Biochemist: The target is a bacterial RidA family protein: MTSKSLTKPMATYVHTRRVGSLLFVAGQGSRDPVTNAYAGVTRDSMGLVTAHDIAAQTAAVLANVERALKAEGLSRADLVDVTVFLTDMGEFQAMNEVWNEFFAATPAPTRTTVAVVRLPGDNFVEMKAIAAFPT

The starting design is a 71-residue minibinder: SASGMSEEEKKEFFEFLMDQMDNILKKYPDMGKKDRKRAKKQLKNDLEDAKEILSEELYEALKKYVYKRLQ

Predicted starting complex, target first:
């Protein structure tokens, strides 16, 4: 990055960080890294958000978690612990159905789910994870 | 999150975000009261996303620009 003030962001952190046999995965939202669009978000003609599909959001979040794992040679089977953040606990069941399908053929990690007031961007679910490298 | 993005990815995300905000701002003068309230909330969120990729100086300049157009 150049030393220009435009290129010095106020927040600096990484997607993943390895400590020993553990991989820490920063909170992943629903943003598609190619298109920059947030999954499952509906906008009106003015560009204002009118609705969201929490199942589509959850699927995109899990895909982004898996993408981060794959970059380190890991898969969903290597997940140890996941924290799920929802902006509305009333959407828990729909999120959980997508989660259960994602882990249908592999061991699931431990999990905590909490409600939060807001997530950055047009995210209604976010996940932070810890994975382990095989011994 | 913009964390861990390359400089090119940050630029592309910033341009995407700016296009989104500009589309709203262009239509803002013609919005009714309910839609203006929604637009202000969404633009505030878009500004928060910009913090991850802008310096404080540029963030404050962008914020000032957006708020001026919101009256």
């Amino acid at each position: 990055m150049t030393s220009k003030s435009l290129t010095k962001p106020m927040a600096t952190y990484v997607h993943t960080r390895r400590v020993g046999s553990l991989l820490f995965v920063a909170g992943q939202g629903s943003r598609d890294p190619v298109t920059n669009a947030y999954a499952g978000v509906t906008r009106d003609s003015m560009g204002l958000v009118t609705a969201h599909d929490i199942a589509a959001q959850t699927a995109a979040v899990l895909a982004n978690v898996e993408r981060a794992l794959k970059a380190e040679g890991l898969s969903r089977a290597d997940l140890v612990d996941v924290t799920v953040f929802l902006t509305d606990m009333g959407e828990f069941q729909a999120m959980n159905e997508v989660w259960n399908e994602f882990f249908a053929a592999t061991p699931a990690p431990t999990r905590t789910t909490v409600a939060v007031v807001r997530l950055p961007g047009d995210n209604f679910v976010e996940m932070k994870a810890i994975a382990a490298f095989p011994t | 999150s913009a964390s861990g993005m390359s400089e090119e990815e940050k630029k592309e995300f910033f341009e995407f975000l700016m296009d989104q905000m500009d589309n709203i701002l262009k239509k803002y003068p013609d919005m009714g009261k309910k839609d203006r309230k929604r637009a202000k909330k969404q633009l505030k969120n878009d500004l928060e996303d910009a913090k991850e990729i802008l310096s404080e100086e540029l963030y404050e300049a962008l914020k000032k620009y957006v708020y001026k157009r919101l009256q």

Where do they meet?

Structural biologist: Binder helices 1 and 2 flank the target's R43 to V49 stretch, with helix 1 also reaching target R31 and N36, and helix 2 reaching target Y38, R118 and G121. Helix 3 rests on target M10. All structures and binding outcomes here are computed predictions, not experimental measurements.

Biochemist: Call the best design so far the parent. Does D46Y, in helix 2, disrupt the binder's association with the target?

Structural biologist: Yes, predicted association weakens. The aspartate has no stable partner, while tyrosine hydrogen-bonds to target R43 and D122. However, binder Q20 stops packing against that arginine, and hydrogen bonds to the target backbone at G47 and M10 disappear. Accommodating the ring may cost more than it returns.

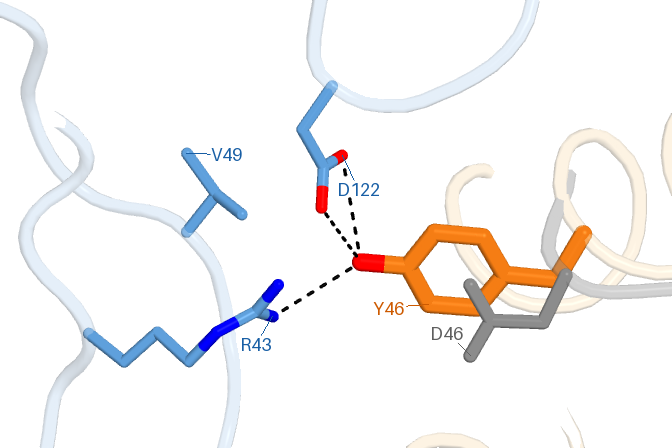
D46Y beside target R43, V49 and D122, with the old side chain gray, the new one orange and target residues blue. These views use one predicted model apiece and draw its polar contacts as dashes; the text goes by what most predictions agree on, which may be fewer bonds.

Biochemist: Should E52D, in helix 2, go into the affinity-maturation round?

Structural biologist: It's optional; predicted binding seems unaffected. Either acid only grazes target P9, A11 and Y13, so shortening it probably sacrifices little. The parent stays.

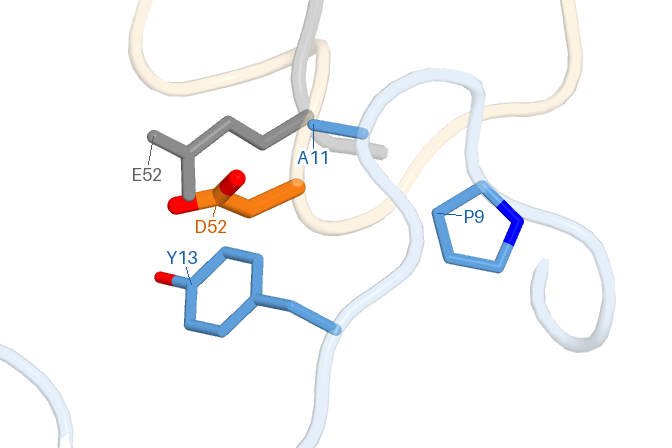
E52D beside target P9, A11 and Y13.

Biochemist: Will S3H, in the N-terminal loop, let the binder engage more strongly?

Structural biologist: No, about as strongly in the prediction. Serine brushes target Y13, V14 and H15, and histidine finds no lasting contact, so little is lost or gained.

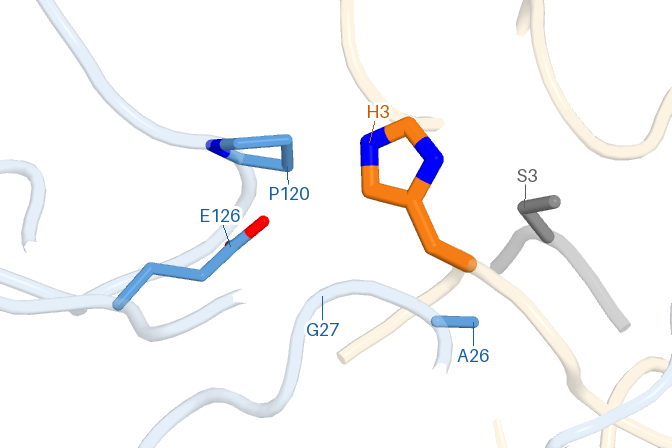
S3H with the old binder laid onto the new pose, showing target A26, G27, P120 and E126.

Biochemist: Does S3A disrupt association?

Structural biologist: No, modelled association is unaffected. Alanine still skims target Y13 and H15, suggesting that the serine hydroxyl contributes little here. Neither replacement is kept.

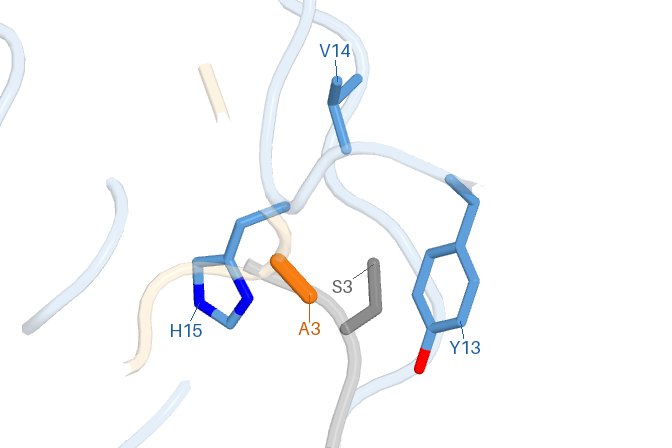
S3A beside target Y13, V14 and H15.

Biochemist: Should E12K, in helix 1, go forward?

Structural biologist: Yes; it is predicted to boost binding, and this mutant becomes the parent. Both side chains only graze target N36. Elsewhere, binder Q42 trades its hydrogen bonds to the target backbone for one to target D122, and binder K51 gains a backbone bond with target A11. Reversing the charge may alter longer-range electrostatics, but the local contacts don't explain the gain.

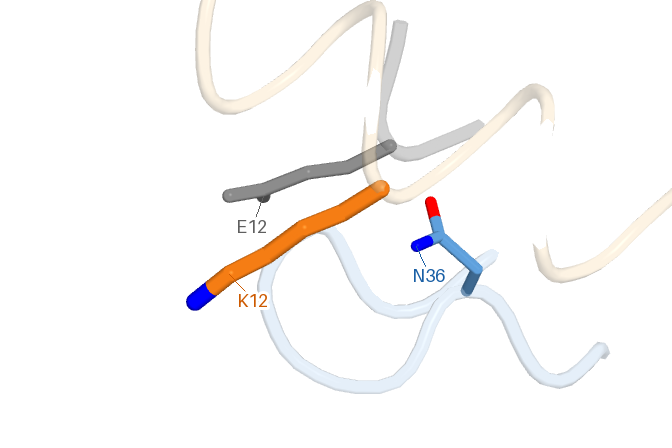
E12K beside target N36.

Biochemist: Will Q42F with D49A, both in helix 2, strengthen engagement?

Structural biologist: No, predicted engagement is far weaker, and the binder cannot be placed reliably. In the parent, Q42 hydrogen-bonds to target D122, and D49 to target Y38. Neither new side chain can make those bonds, though this pair doesn't reveal which mutation does the damage.

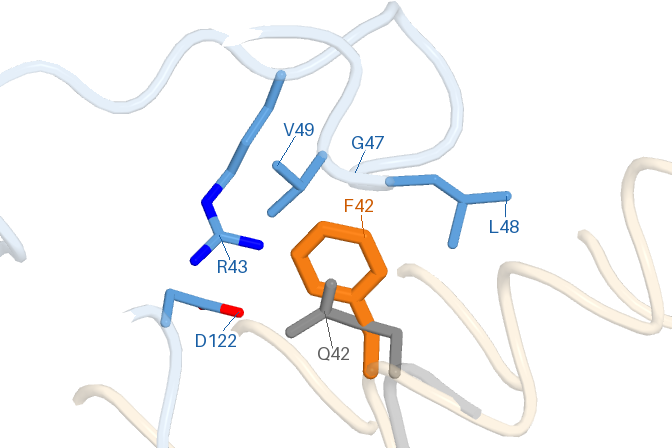
Q42F with the mutant laid onto the parent's pose, showing target R43, G47, L48, V49 and D122.

Biochemist: Does D46Y disrupt association now that the parent carries K12?

Structural biologist: Yes, computed association suffers again. Tyrosine replaces a negative charge close to target D122 and hydrogen-bonds to target R43 and D122, which looks favorable. But binder Q20 loses its own bond to that arginine, and binder I24 leaves target G47. The tyrosine and glutamine may compete for one partner.

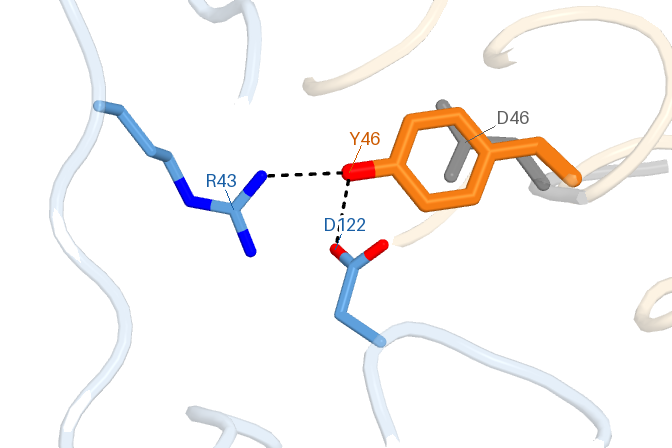
D46Y beside target R43 and D122.

Biochemist: Should F13A in helix 1 and K51R in helix 2 go into the maturation round?

Structural biologist: No; they are predicted to undermine binding severely. Binder F13 lies against target R31 and N36, whereas alanine hardly reaches the arginine. Binder K51 makes backbone bonds with target M10 and A11, but its replacement holds no stable contact. Two separate patches weaken together, so the blame can't be divided.

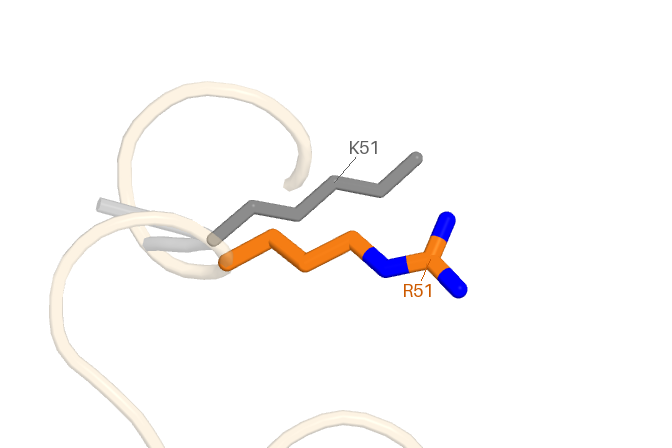
K51R with the old binder laid onto the new pose and no target residue close enough to draw.

Biochemist: Will Q20L in helix 1, together with D46Y, let the binder engage more strongly?

Structural biologist: No, about as strongly by prediction, so the parent stays. Still, Q20L offsets the penalty of D46Y alone. Leucine rests against target R43 instead of hydrogen-bonding to it, while tyrosine bonds to target R43 and D122 and covers target G121. Plausibly, leucine suits the arginine's hydrocarbon stem and leaves its polar tip to tyrosine.

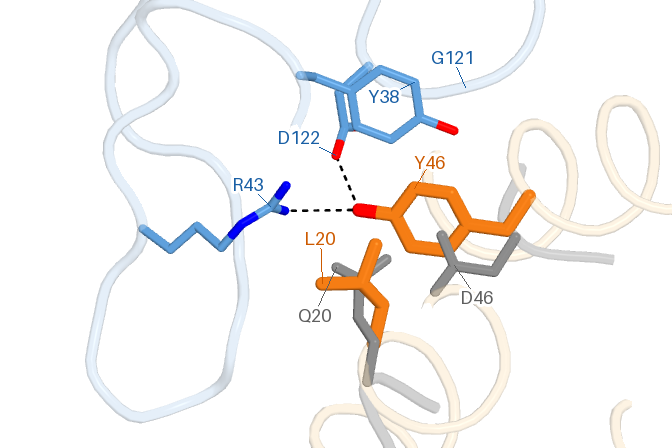
D46Y and Q20L among target Y38, R43, G121 and D122.

Biochemist: Do F14E in helix 1 and R38L in helix 2 disrupt association?

Structural biologist: Yes, predicted association is badly disrupted, with no trustworthy pose. Binder R38 leans on target L48 and forms a salt bridge with target D44, a bridge leucine cannot make. Binder F14 has no regular target partner, but a charge there might destabilize the binder's own fold. Either mutation could be responsible.

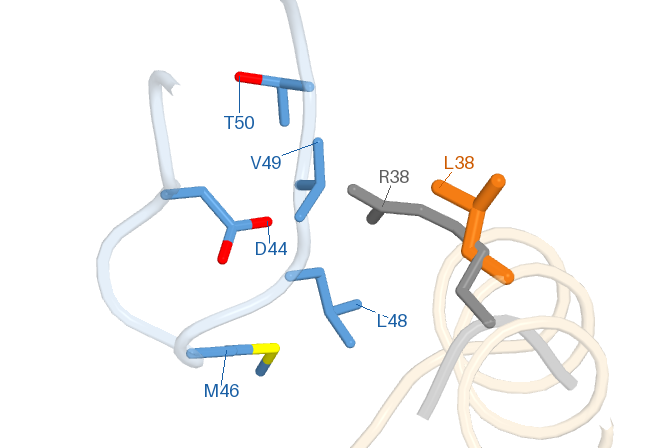
R38L near target D44, M46, L48, V49 and T50.

Biochemist: Should Q20L, K27H and D46Y go forward together?

Structural biologist: Yes; they boost predicted binding, and all three enter the parent. Binder L20 and Y46 share target R43 as before. In helix 1, K27 only brushes target S45 and M46, whereas histidine settles against the methionine. Since the other two mutations together are neutral, K27H makes the difference in this background, perhaps because a flat ring offers methionine a better surface than flexible lysine does. The gain comes despite binder R38 losing its salt bridge.

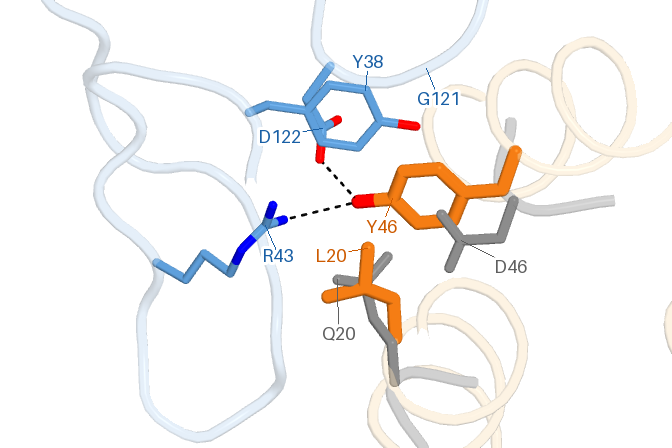
D46Y and Q20L beside target Y38, R43, G121 and D122.

Biochemist: Will N45T and E48V, in helix 2, strengthen engagement?

Structural biologist: No, expected engagement is about the same, and neither is kept. Threonine retains asparagine's contacts with target G121 and adds hydrogen bonds to the target backbone at L119 and G121. Valine sits against target P120 as glutamate does. Binder L54 loses its backbone bond with target M10, possibly cancelling any benefit.

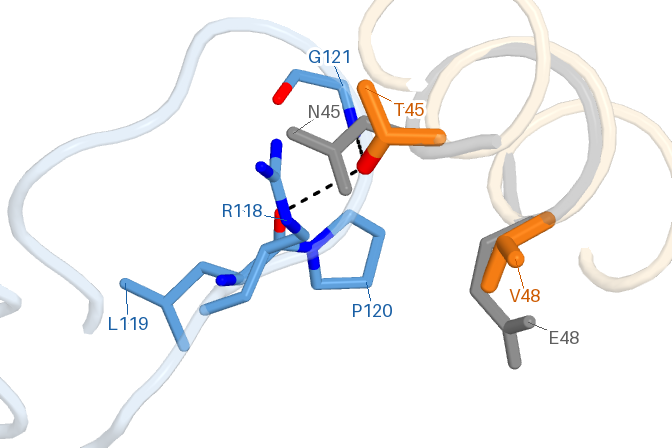
N45T and E48V along target R118, L119, P120 and G121.

Biochemist: Does S3A combined with I24F, in helix 1, disrupt association?

Structural biologist: Yes, severely in the prediction. Binder I24 fits against target G47, but phenylalanine only skims target M46. The binder shifts, and although its A3 now meets target Y13, its F13 and F16 both leave target N36. S3A alone is neutral in the starting design, so I suspect the ring is too bulky, though the parents differ.

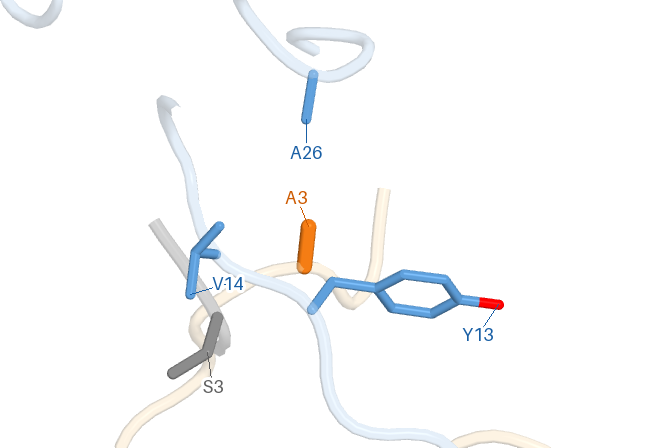
S3A with the old binder laid onto the new pose, showing target Y13, V14 and A26.

Biochemist: Should F13Q and H27V, in helix 1, go into the maturation round?

Structural biologist: They're optional; modelled binding seems unaffected, so the parent stands. Glutamine keeps the packing against target R31 but not N36, and valine still meets target M46. Binder S1 and S3 gain hydrogen bonds, which may mask losses. Apparently neither position strictly requires a ring.

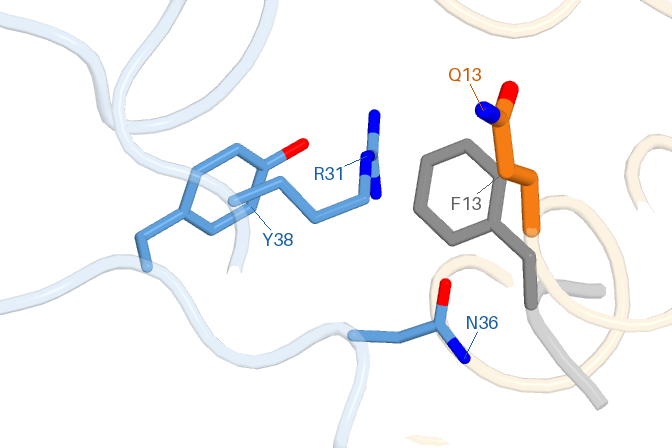
F13Q beside target R31, N36 and Y38.

Biochemist: Will A2G, in the N-terminal loop, with Y46F let the binder engage more strongly?

Structural biologist: No, far less strongly, as computed. Phenylalanine still touches target D122, but without the hydroxyl it loses the hydrogen bonds to target R43 and D122. Binder N45 also comes off target G121. Glycine gains a backbone bond with target T16, which alanine only grazes. The missing hydroxyl is a plausible cause, but glycine's flexibility can't be excluded.

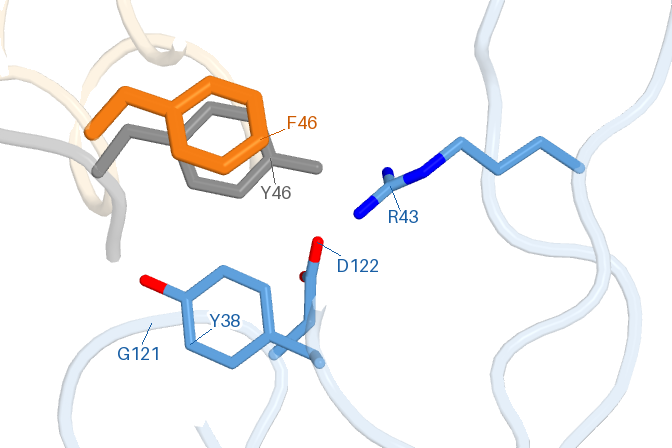
Y46F among target Y38, R43, G121 and D122.

Biochemist: Do E52F in helix 2 and L54I in the following loop disrupt association?

Structural biologist: No, predicted association is unaffected. Phenylalanine gives up glutamate's hydrogen bond to target Y13 but lies against target A11 and Y13. Isoleucine keeps the backbone bond with target M10 and reaches target L6. The exchange looks even, and the parent stays.

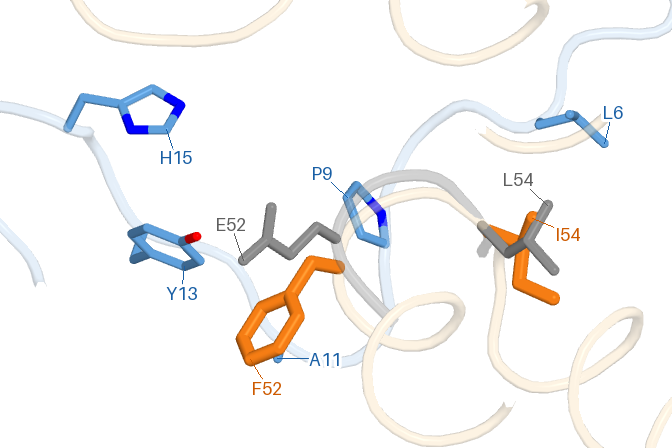
L54I and E52F near target L6, P9, A11, Y13 and H15.

Biochemist: Should I53L, in helix 2, go forward?

Structural biologist: It's optional; computed binding hardly changes, and it isn't kept. Isoleucine has no consistent target contact, and leucine just reaches target Y13, H15 and R31. Neighboring contacts rearrange without evident net benefit.

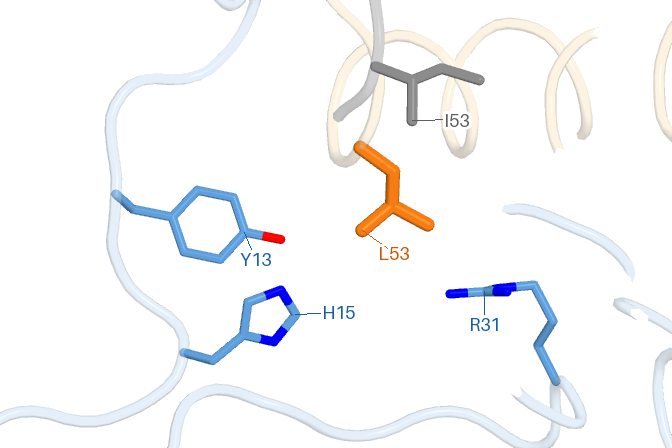
I53L beside target Y13, H15 and R31.

Biochemist: Will E7P, early in helix 1, with D49A strengthen engagement?

Structural biologist: Yes, predicted engagement is stronger, and both are kept. Neither residue at binder position 7 holds a target contact. Alanine gives up aspartate's hydrogen bond to target Y38 and most of its contact with target P120, while binder A2 gains packing against target V14. These contacts don't readily explain the improvement. Proline may suit the start of a helix, or alanine may avoid the cost of partly burying a charge.

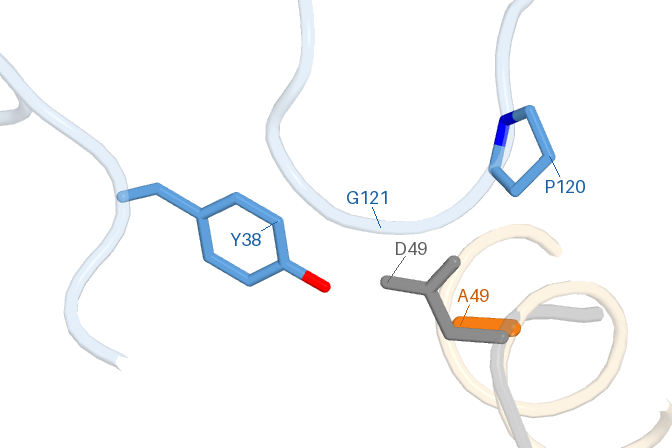
D49A beside target Y38, P120 and G121.

Biochemist: Which design comes out best overall?

Structural biologist: That mutant, carrying E7P, E12K, Q20L, K27H, D46Y and D49A. It is predicted to bind far better than the start, with a confidently modelled interface. Its sequence is: SASGMSPEEKKKFFEFLMDLMDNILKHYPDMGKKDRKRAKKQLKNYLEAAKEILSEELYEALKKYVYKRLQ

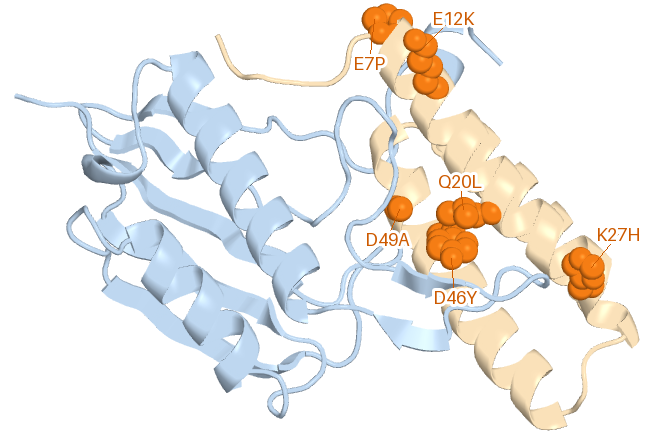
The whole final complex, with the target pale blue, the binder pale orange and side chains that differ from the start as orange spheres.

Biochemist: So what does this target want from a binder?

Structural biologist: The predictions favor tyrosine at binder position 46, bridging target R43 and D122, accompanied by leucine at 20 and a side chain at 27, such as histidine, that packs against target M46. They favor keeping binder I24 against target G47, and binder Q42 and R38 hydrogen-bonding to that loop's backbone. Binder F13 and F16 cover the patch around target N36, binder N45 holds target G121, and the backbones of binder K51 and L54 pair with target A11 and M10. Binder K12 and the P7 and A49 pair help for less clear reasons, while positions 3, 52 and 53 tolerate change.

The predictions argue against Y46 alongside Q20 in the binder. They also suggest avoiding bulky rings at 24 or 42, removal of the hydroxyl at 46, F13A with K51R, and F14E with R38L, although each of those warnings rests on a double mutant.